Interviewer: A tryptophan sits on a strand at this site in the central domain protein of pyruvate-flavodoxin oxidoreductase from Eubacteriales. The target sequence is: MTEQGIKQRGMAPQGTDTAEAAKPVTAKPVTTKYVLAGFGGQGVLFVGKVLAQAGMMAKKQVTWIPAYGPEMRGGTANCSVIISDRKIGSPTVGKPSVCLTMNQAAYEKFLHTIVPGGVLYVNSSIVADLPGRDDIRIVKAPVNDLAHDLGSAKVANIVMLGIMQALTPSVSDKELEDALMQLAGKKPELAELNRQALKAGMEFANRL

The starting 68-residue minibinder is: GRHTLEVLLRPPKDYLPDFIEELKKELLRRIGGADASEIPNIKVDVDKEPDDDPDIGIYRVTLTLDLN

Modelled complex:
Amino acid sequence: MTEQGIKQRGMAPQGTDTAEAAKPVTAKPVTTKYVLAGFGGQGVLFVGKVLAQAGMMAKKQVTWIPAYGPEMRGGTANCSVIISDRKIGSPTVGKPSVCLTMNQAAYEKFLHTIVPGGVLYVNSSIVADLPGRDDIRIVKAPVNDLAHDLGSAKVANIVMLGIMQALTPSVSDKELEDALMQLAGKKPELAELNRQALKAGMEFANRL
Amino acid sequence: GRHTLEVLLRPPKDYLPDFIEELKKELLRRIGGADASEIPNIKVDVDKEPDDDPDIGIYRVTLTLDLN
């Protein structure tokens, strides 16, 4: 059984030619700017906190800013995160490089804010018939269904976090898992479920 | 009503005052810009922890605004 399956992750259909050589590298960018959005009950704020904690454990510069005001109407939640190897000039995110959308409203609101060359993660269990963009990568994942198969729809957000970590890492897998375990509390069955969800997301991403 | 925004930051220490001012402006913009005839008082609470890098701080910043 191989432990080095990471080299196989780049097999997803991407439509980009940035990897020209035989070098098997997905380089972590110096700065990643996130927007994470969905319904309030879909745990997007928690995913943002896990990313922020992981960035702090990695000794990187970090911001985490939750939504407020009218954007919370109707149960909508979002947050932004910056994780950077260099000094952060502004705490706010205008144009994210990585975006996670868990529902149709989040998809419609944030699709056009993403920088060209960025990555959008879409919960395809809920979001269908997507008008897209040709200048970004759109990763569709049925994370509600995947979470249900693990025994709890409540961890769909963590499944998506695992997919994001596999395809657009800003921290190490260990740093992210440690942050998740720190924030998720100490009940053994919940801790194990979160680990399973993160792993399931990474495994799904490896099959893309 | 009362509006509370809690953010987590690990920035250069010398950037924190500017970050706080940007967060105040963003809070005011998001709630509709508050009536200009009433200058809102935004309370700022900063909980900080040291970092290994002396130029960096770890902050939880809470902004609180009461409009009524």

How do they meet?

Designer: The binder's first strand pairs with the target strand carrying W64, while its first helix lies against the target loop around P91. All structures and binding effects here are computed estimates, untested by experiment.

Interviewer: What does R10E do? The binder's arginine touches target M56 and hydrogen-bonds to the backbones of K59 and K60, while its own backbone pairs with V62.

Designer: It is predicted to be severely damaging, and no reliable complex emerges. Glutamate's side chain cannot donate those hydrogen bonds, which probably contributes.

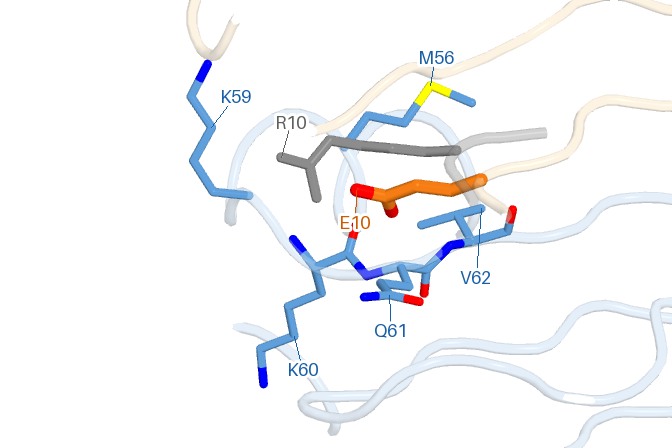
R10E laid onto the earlier pose near target M56, K59 and K60, with the old side chain gray, the new one orange and target residues blue. Each close-up shows one of several predicted models, with close polar atoms joined by dashes; the discussion ignores those that don't recur across predictions.

Interviewer: And K43E, on the binder's second strand, with no steady target contact?

Designer: It is predicted to be tolerated. Glutamate makes no lasting contact either, so the charge reversal seems immaterial. K43 stays.

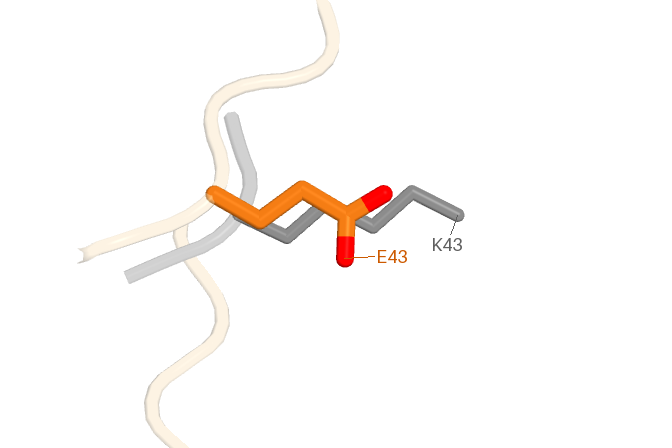
K43E, with no target residue close enough to draw.

Interviewer: L9Y changes a first-strand leucine resting on target T63. What follows?

Designer: Predicted affinity is far lower. The binder has no convincing placement, perhaps because tyrosine is too bulky beside the paired strands.

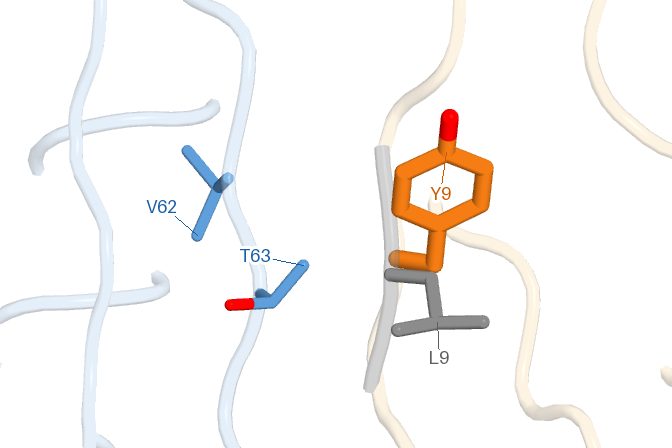
L9Y beside target V62 and T63.

Interviewer: What about E22A, where the binder's helix touches target P91?

Designer: Predicted affinity is essentially unchanged. Alanine still touches P91, suggesting that the acid group adds little. The starting design stays.

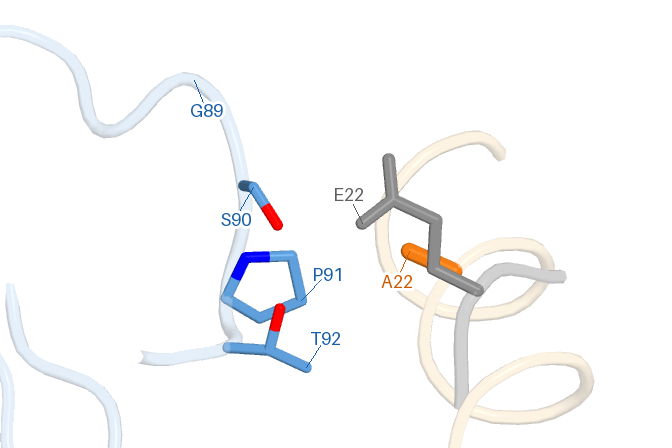
E22A beside target G89 through T92.

Interviewer: And E22M, at that same contact?

Designer: The modelled interface improves, making this the best design so far. Methionine lies against target S90 as well as P91, and binder E26 now reaches T92. A long nonpolar side chain may cover this loop better than glutamate or alanine.

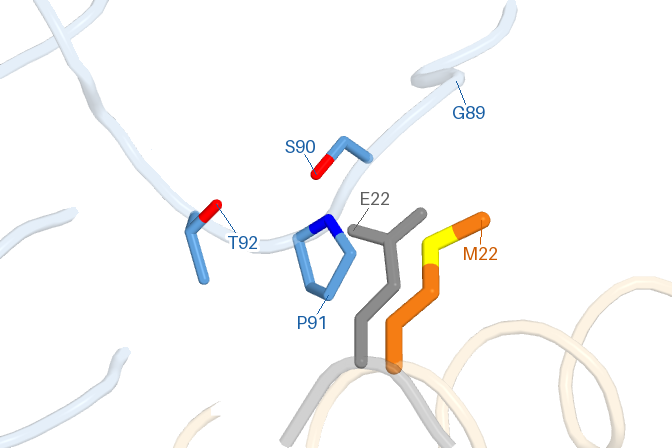
E22M beside target G89 through T92.

Interviewer: With M22 in place, binder F19 touches target T63, I88, S90 and P91. How does F19V fare?

Designer: It is predicted to be tolerated, but is not carried forward. Valine keeps only P91, and binder M22 loses S90. Binder Y15 gains a hydrogen bond to the backbone of target G89, which may compensate.

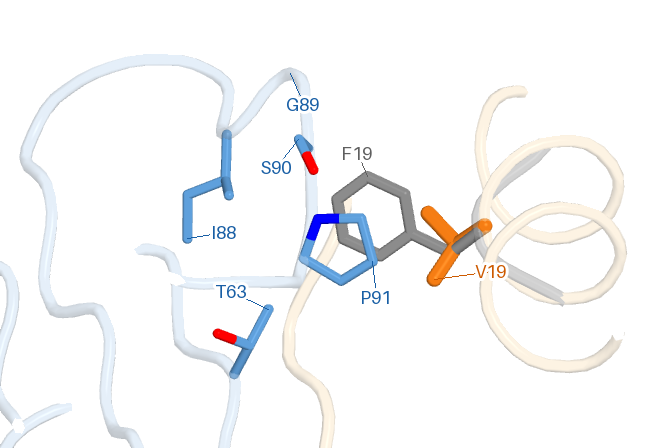
F19V near target T63, I88 and P91.

Interviewer: E6P replaces a first-strand glutamate that only grazes target W64 and P66. Does it matter?

Designer: The edit is computed to be neutral, so E6 stays. Proline settles against P66, while binder R10 stops packing on V62. Proline often disrupts strands, but this position apparently accommodates it.

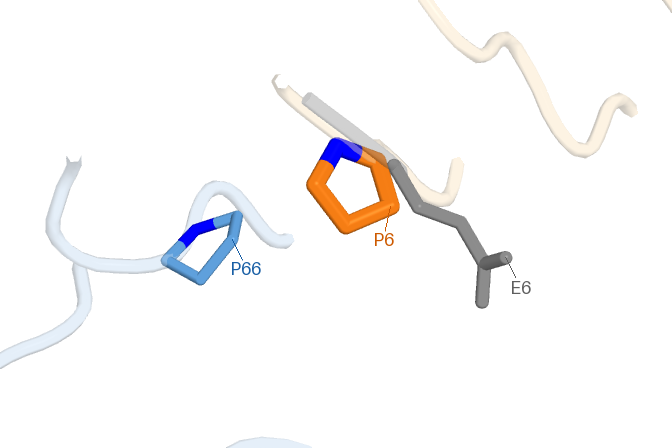
E6P beside target P66.

Interviewer: What does R10Y do, given the arginine's contacts with target M56, K59, K60 and V62?

Designer: It is predicted to weaken binding greatly, leaving no dependable bound arrangement. A rigid ring probably cannot reproduce arginine's hydrogen bonds to the target backbone.

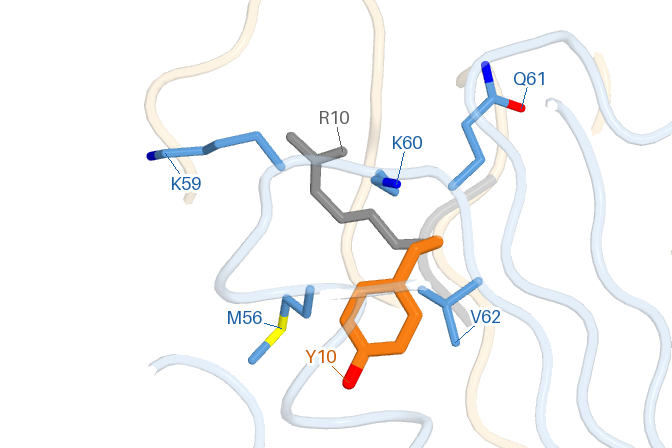
R10Y near target M56, K59, K60 and V62.

Interviewer: And G32P, in a binder loop with no lasting hold on the target?

Designer: It is predicted to be advantageous and joins M22 in the best design so far. Proline makes no steady contact either. Binder R30 gains target A67, while binder H3 loses Y68 and R10 loses its packing on V62. These shifts don't clearly explain the gain, though proline may stiffen the loop.

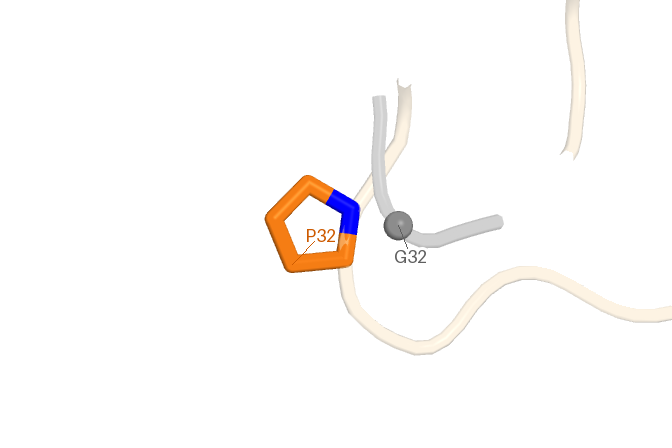
G32P, with no target residue near enough to show.

Interviewer: R10K keeps the positive charge beside target M56, K59 and K60. What happens?

Designer: Predicted affinity is much lower. Lysine touches M56 and keeps the strand pairing with V62, but the hydrogen bonds to K59 and K60 disappear, as does binder D51's salt bridge to K59. Arginine's branched guanidinium group seems to supply something that charge alone cannot.

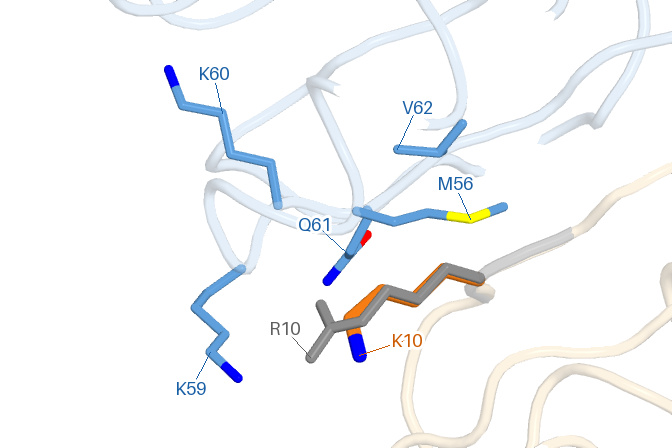
R10K near target M56, K59, K60 and V62.

Interviewer: Binder V7, on the first strand, sits against target I65. What about V7W?

Designer: It is computed to be strongly unfavorable, with no credible docked structure. Tryptophan probably overfills the space beside I65.

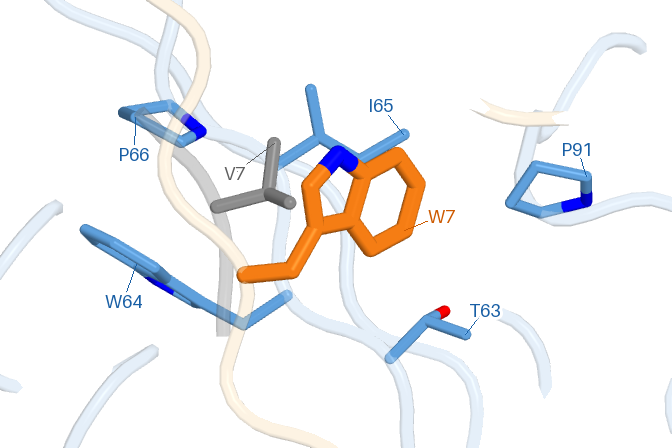
V7W near target T63, I65 and P91.

Interviewer: And V7L, a smaller change against I65?

Designer: The modelled interface deteriorates sharply. Leucine still touches I65, but binder P12, R30 and D51 lose their contacts with target K87, A67 and K59, respectively. Both replacements are larger than valine, so even modest extra bulk may shift the binder.

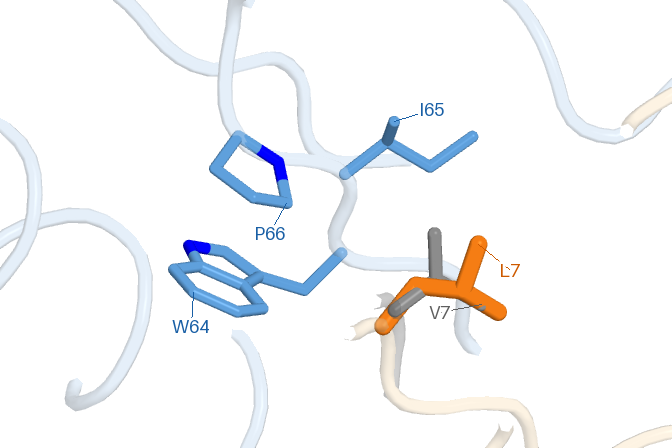
V7L beside target W64, I65 and P66.

Interviewer: Binder L8 lies against target W64 and pairs with its backbone. How does L8N fare?

Designer: It is predicted to be very damaging. Asparagine keeps both interactions, but binder P12, D51 and I58 lose target K87, K59 and M56, respectively. A polar amide is probably a poorer partner than leucine for the tryptophan ring.

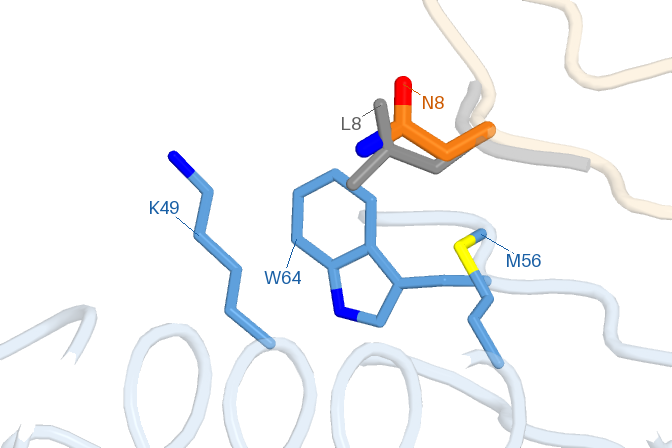
L8N near target K49, M56 and W64.

Interviewer: What about I58T, where the binder's third strand meets target M56?

Designer: Predicted affinity holds about level, and I58 stays. Threonine still reaches M56. Added packing by binder R10 and F19 may offset the loss of D51's salt bridge to target K59.

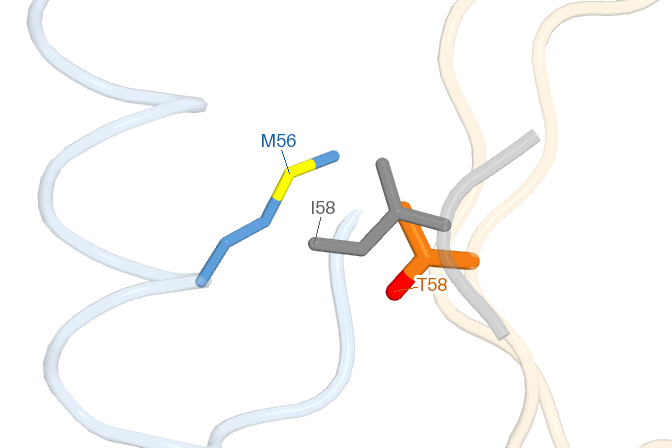
I58T beside target M56.

Interviewer: R10F puts a plain aromatic ring where arginine meets target M56 and the K59 and K60 backbones. The result?

Designer: It is computed to be highly unfavorable, and the binder's position becomes uncertain. Phenylalanine could suit a methionine neighbor, but its ring has no hydrogen-bond donor for that backbone.

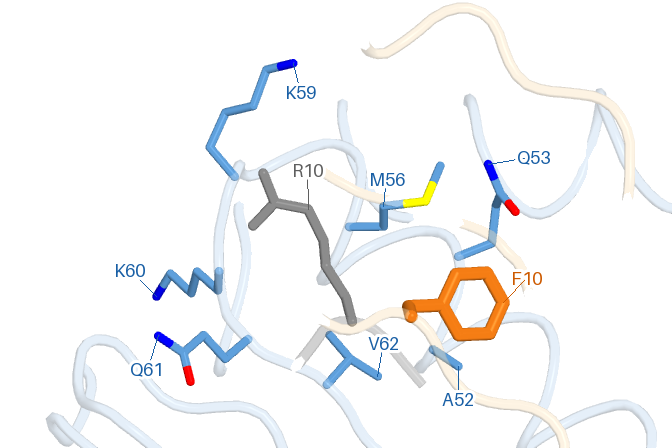
R10F near target Q53, M56, K59 and K60.

Interviewer: And R10L, with an aliphatic side chain facing those same residues?

Designer: This variant is predicted to weaken binding severely, with no trustworthy complex. Nonpolar packing apparently cannot replace arginine's reach and hydrogen bonds.

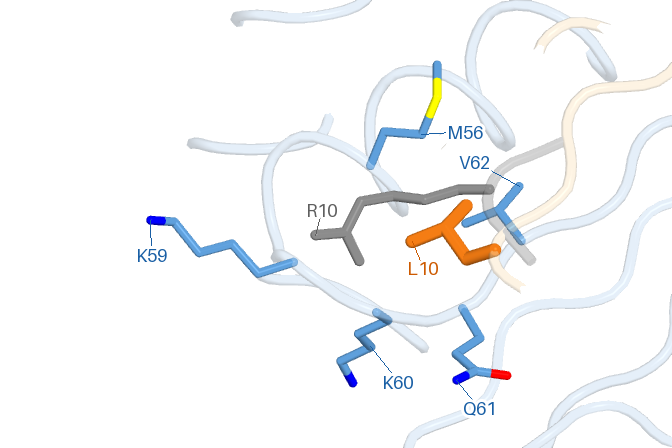
R10L near target M56, K59 and K60.

Interviewer: Y15Q changes a tyrosine on the binder's helix that leans on target K87. What does it do?

Designer: Predicted affinity is higher, and this becomes the best design so far. Glutamine keeps the K87 contact and adds a hydrogen bond to the backbone of target I88. That bond plausibly outweighs the contacts binder P12 and D51 lose with K87 and K59.

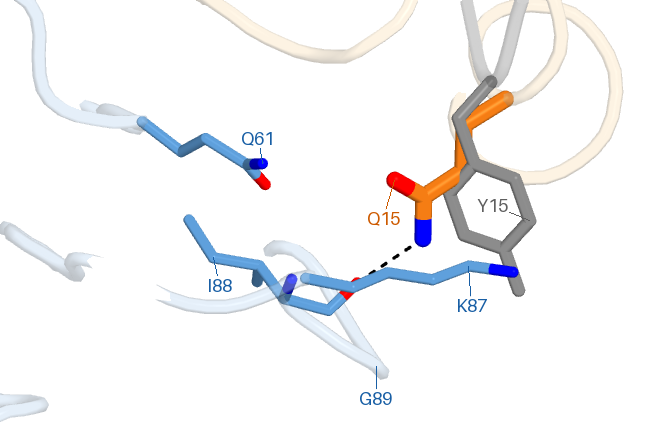
Y15Q near target K87, I88 and G89.

Interviewer: And P12Y, in the binder loop touching target Q61?

Designer: It is predicted to be tolerated, but is not kept. Tyrosine touches target Q61 and K87, and its backbone hydrogen-bonds to Q61. The contacts don't explain why no gain follows.

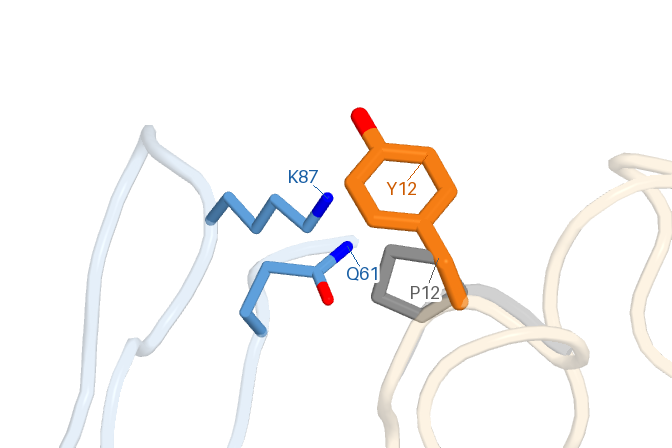
P12Y beside target Q61 and K87.

Interviewer: Which design is best overall?

Designer: The one carrying E22M, G32P and Y15Q. Its interface is confidently modelled, and its predicted affinity is far higher than the starting design's. Its sequence is: GRHTLEVLLRPPKDQLPDFIEMLKKELLRRIPGADASEIPNIKVDVDKEPDDDPDIGIYRVTLTLDLN

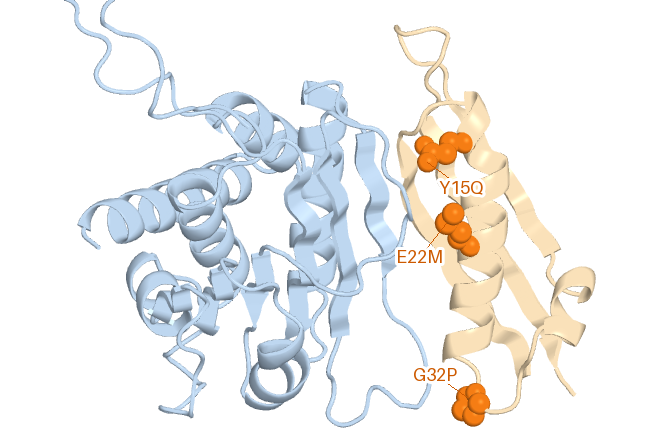
The final complex, with the target pale blue, the binder pale orange and the side chains from E22M, G32P and Y15Q as orange spheres.

Interviewer: So what does this target want from a binder?

Designer: The predictions favor a strand paired with target V62 and W64. It carries a compact valine at binder position 7 against I65, leucines at 8 and 9 against W64 and T63, and arginine at 10 to hydrogen-bond with the K59 and K60 backbones. On the binder's helix, they favor glutamine at 15 for the target's I88 backbone and methionine at 22 over S90 and P91, followed by proline at loop position 32. Binder positions 6, 12, 19, 43 and 58 each accept the one replacement tried. The predictions argue against extra bulk at 7 or 9, a small polar residue at 8, and replacing the arginine at 10, even with lysine.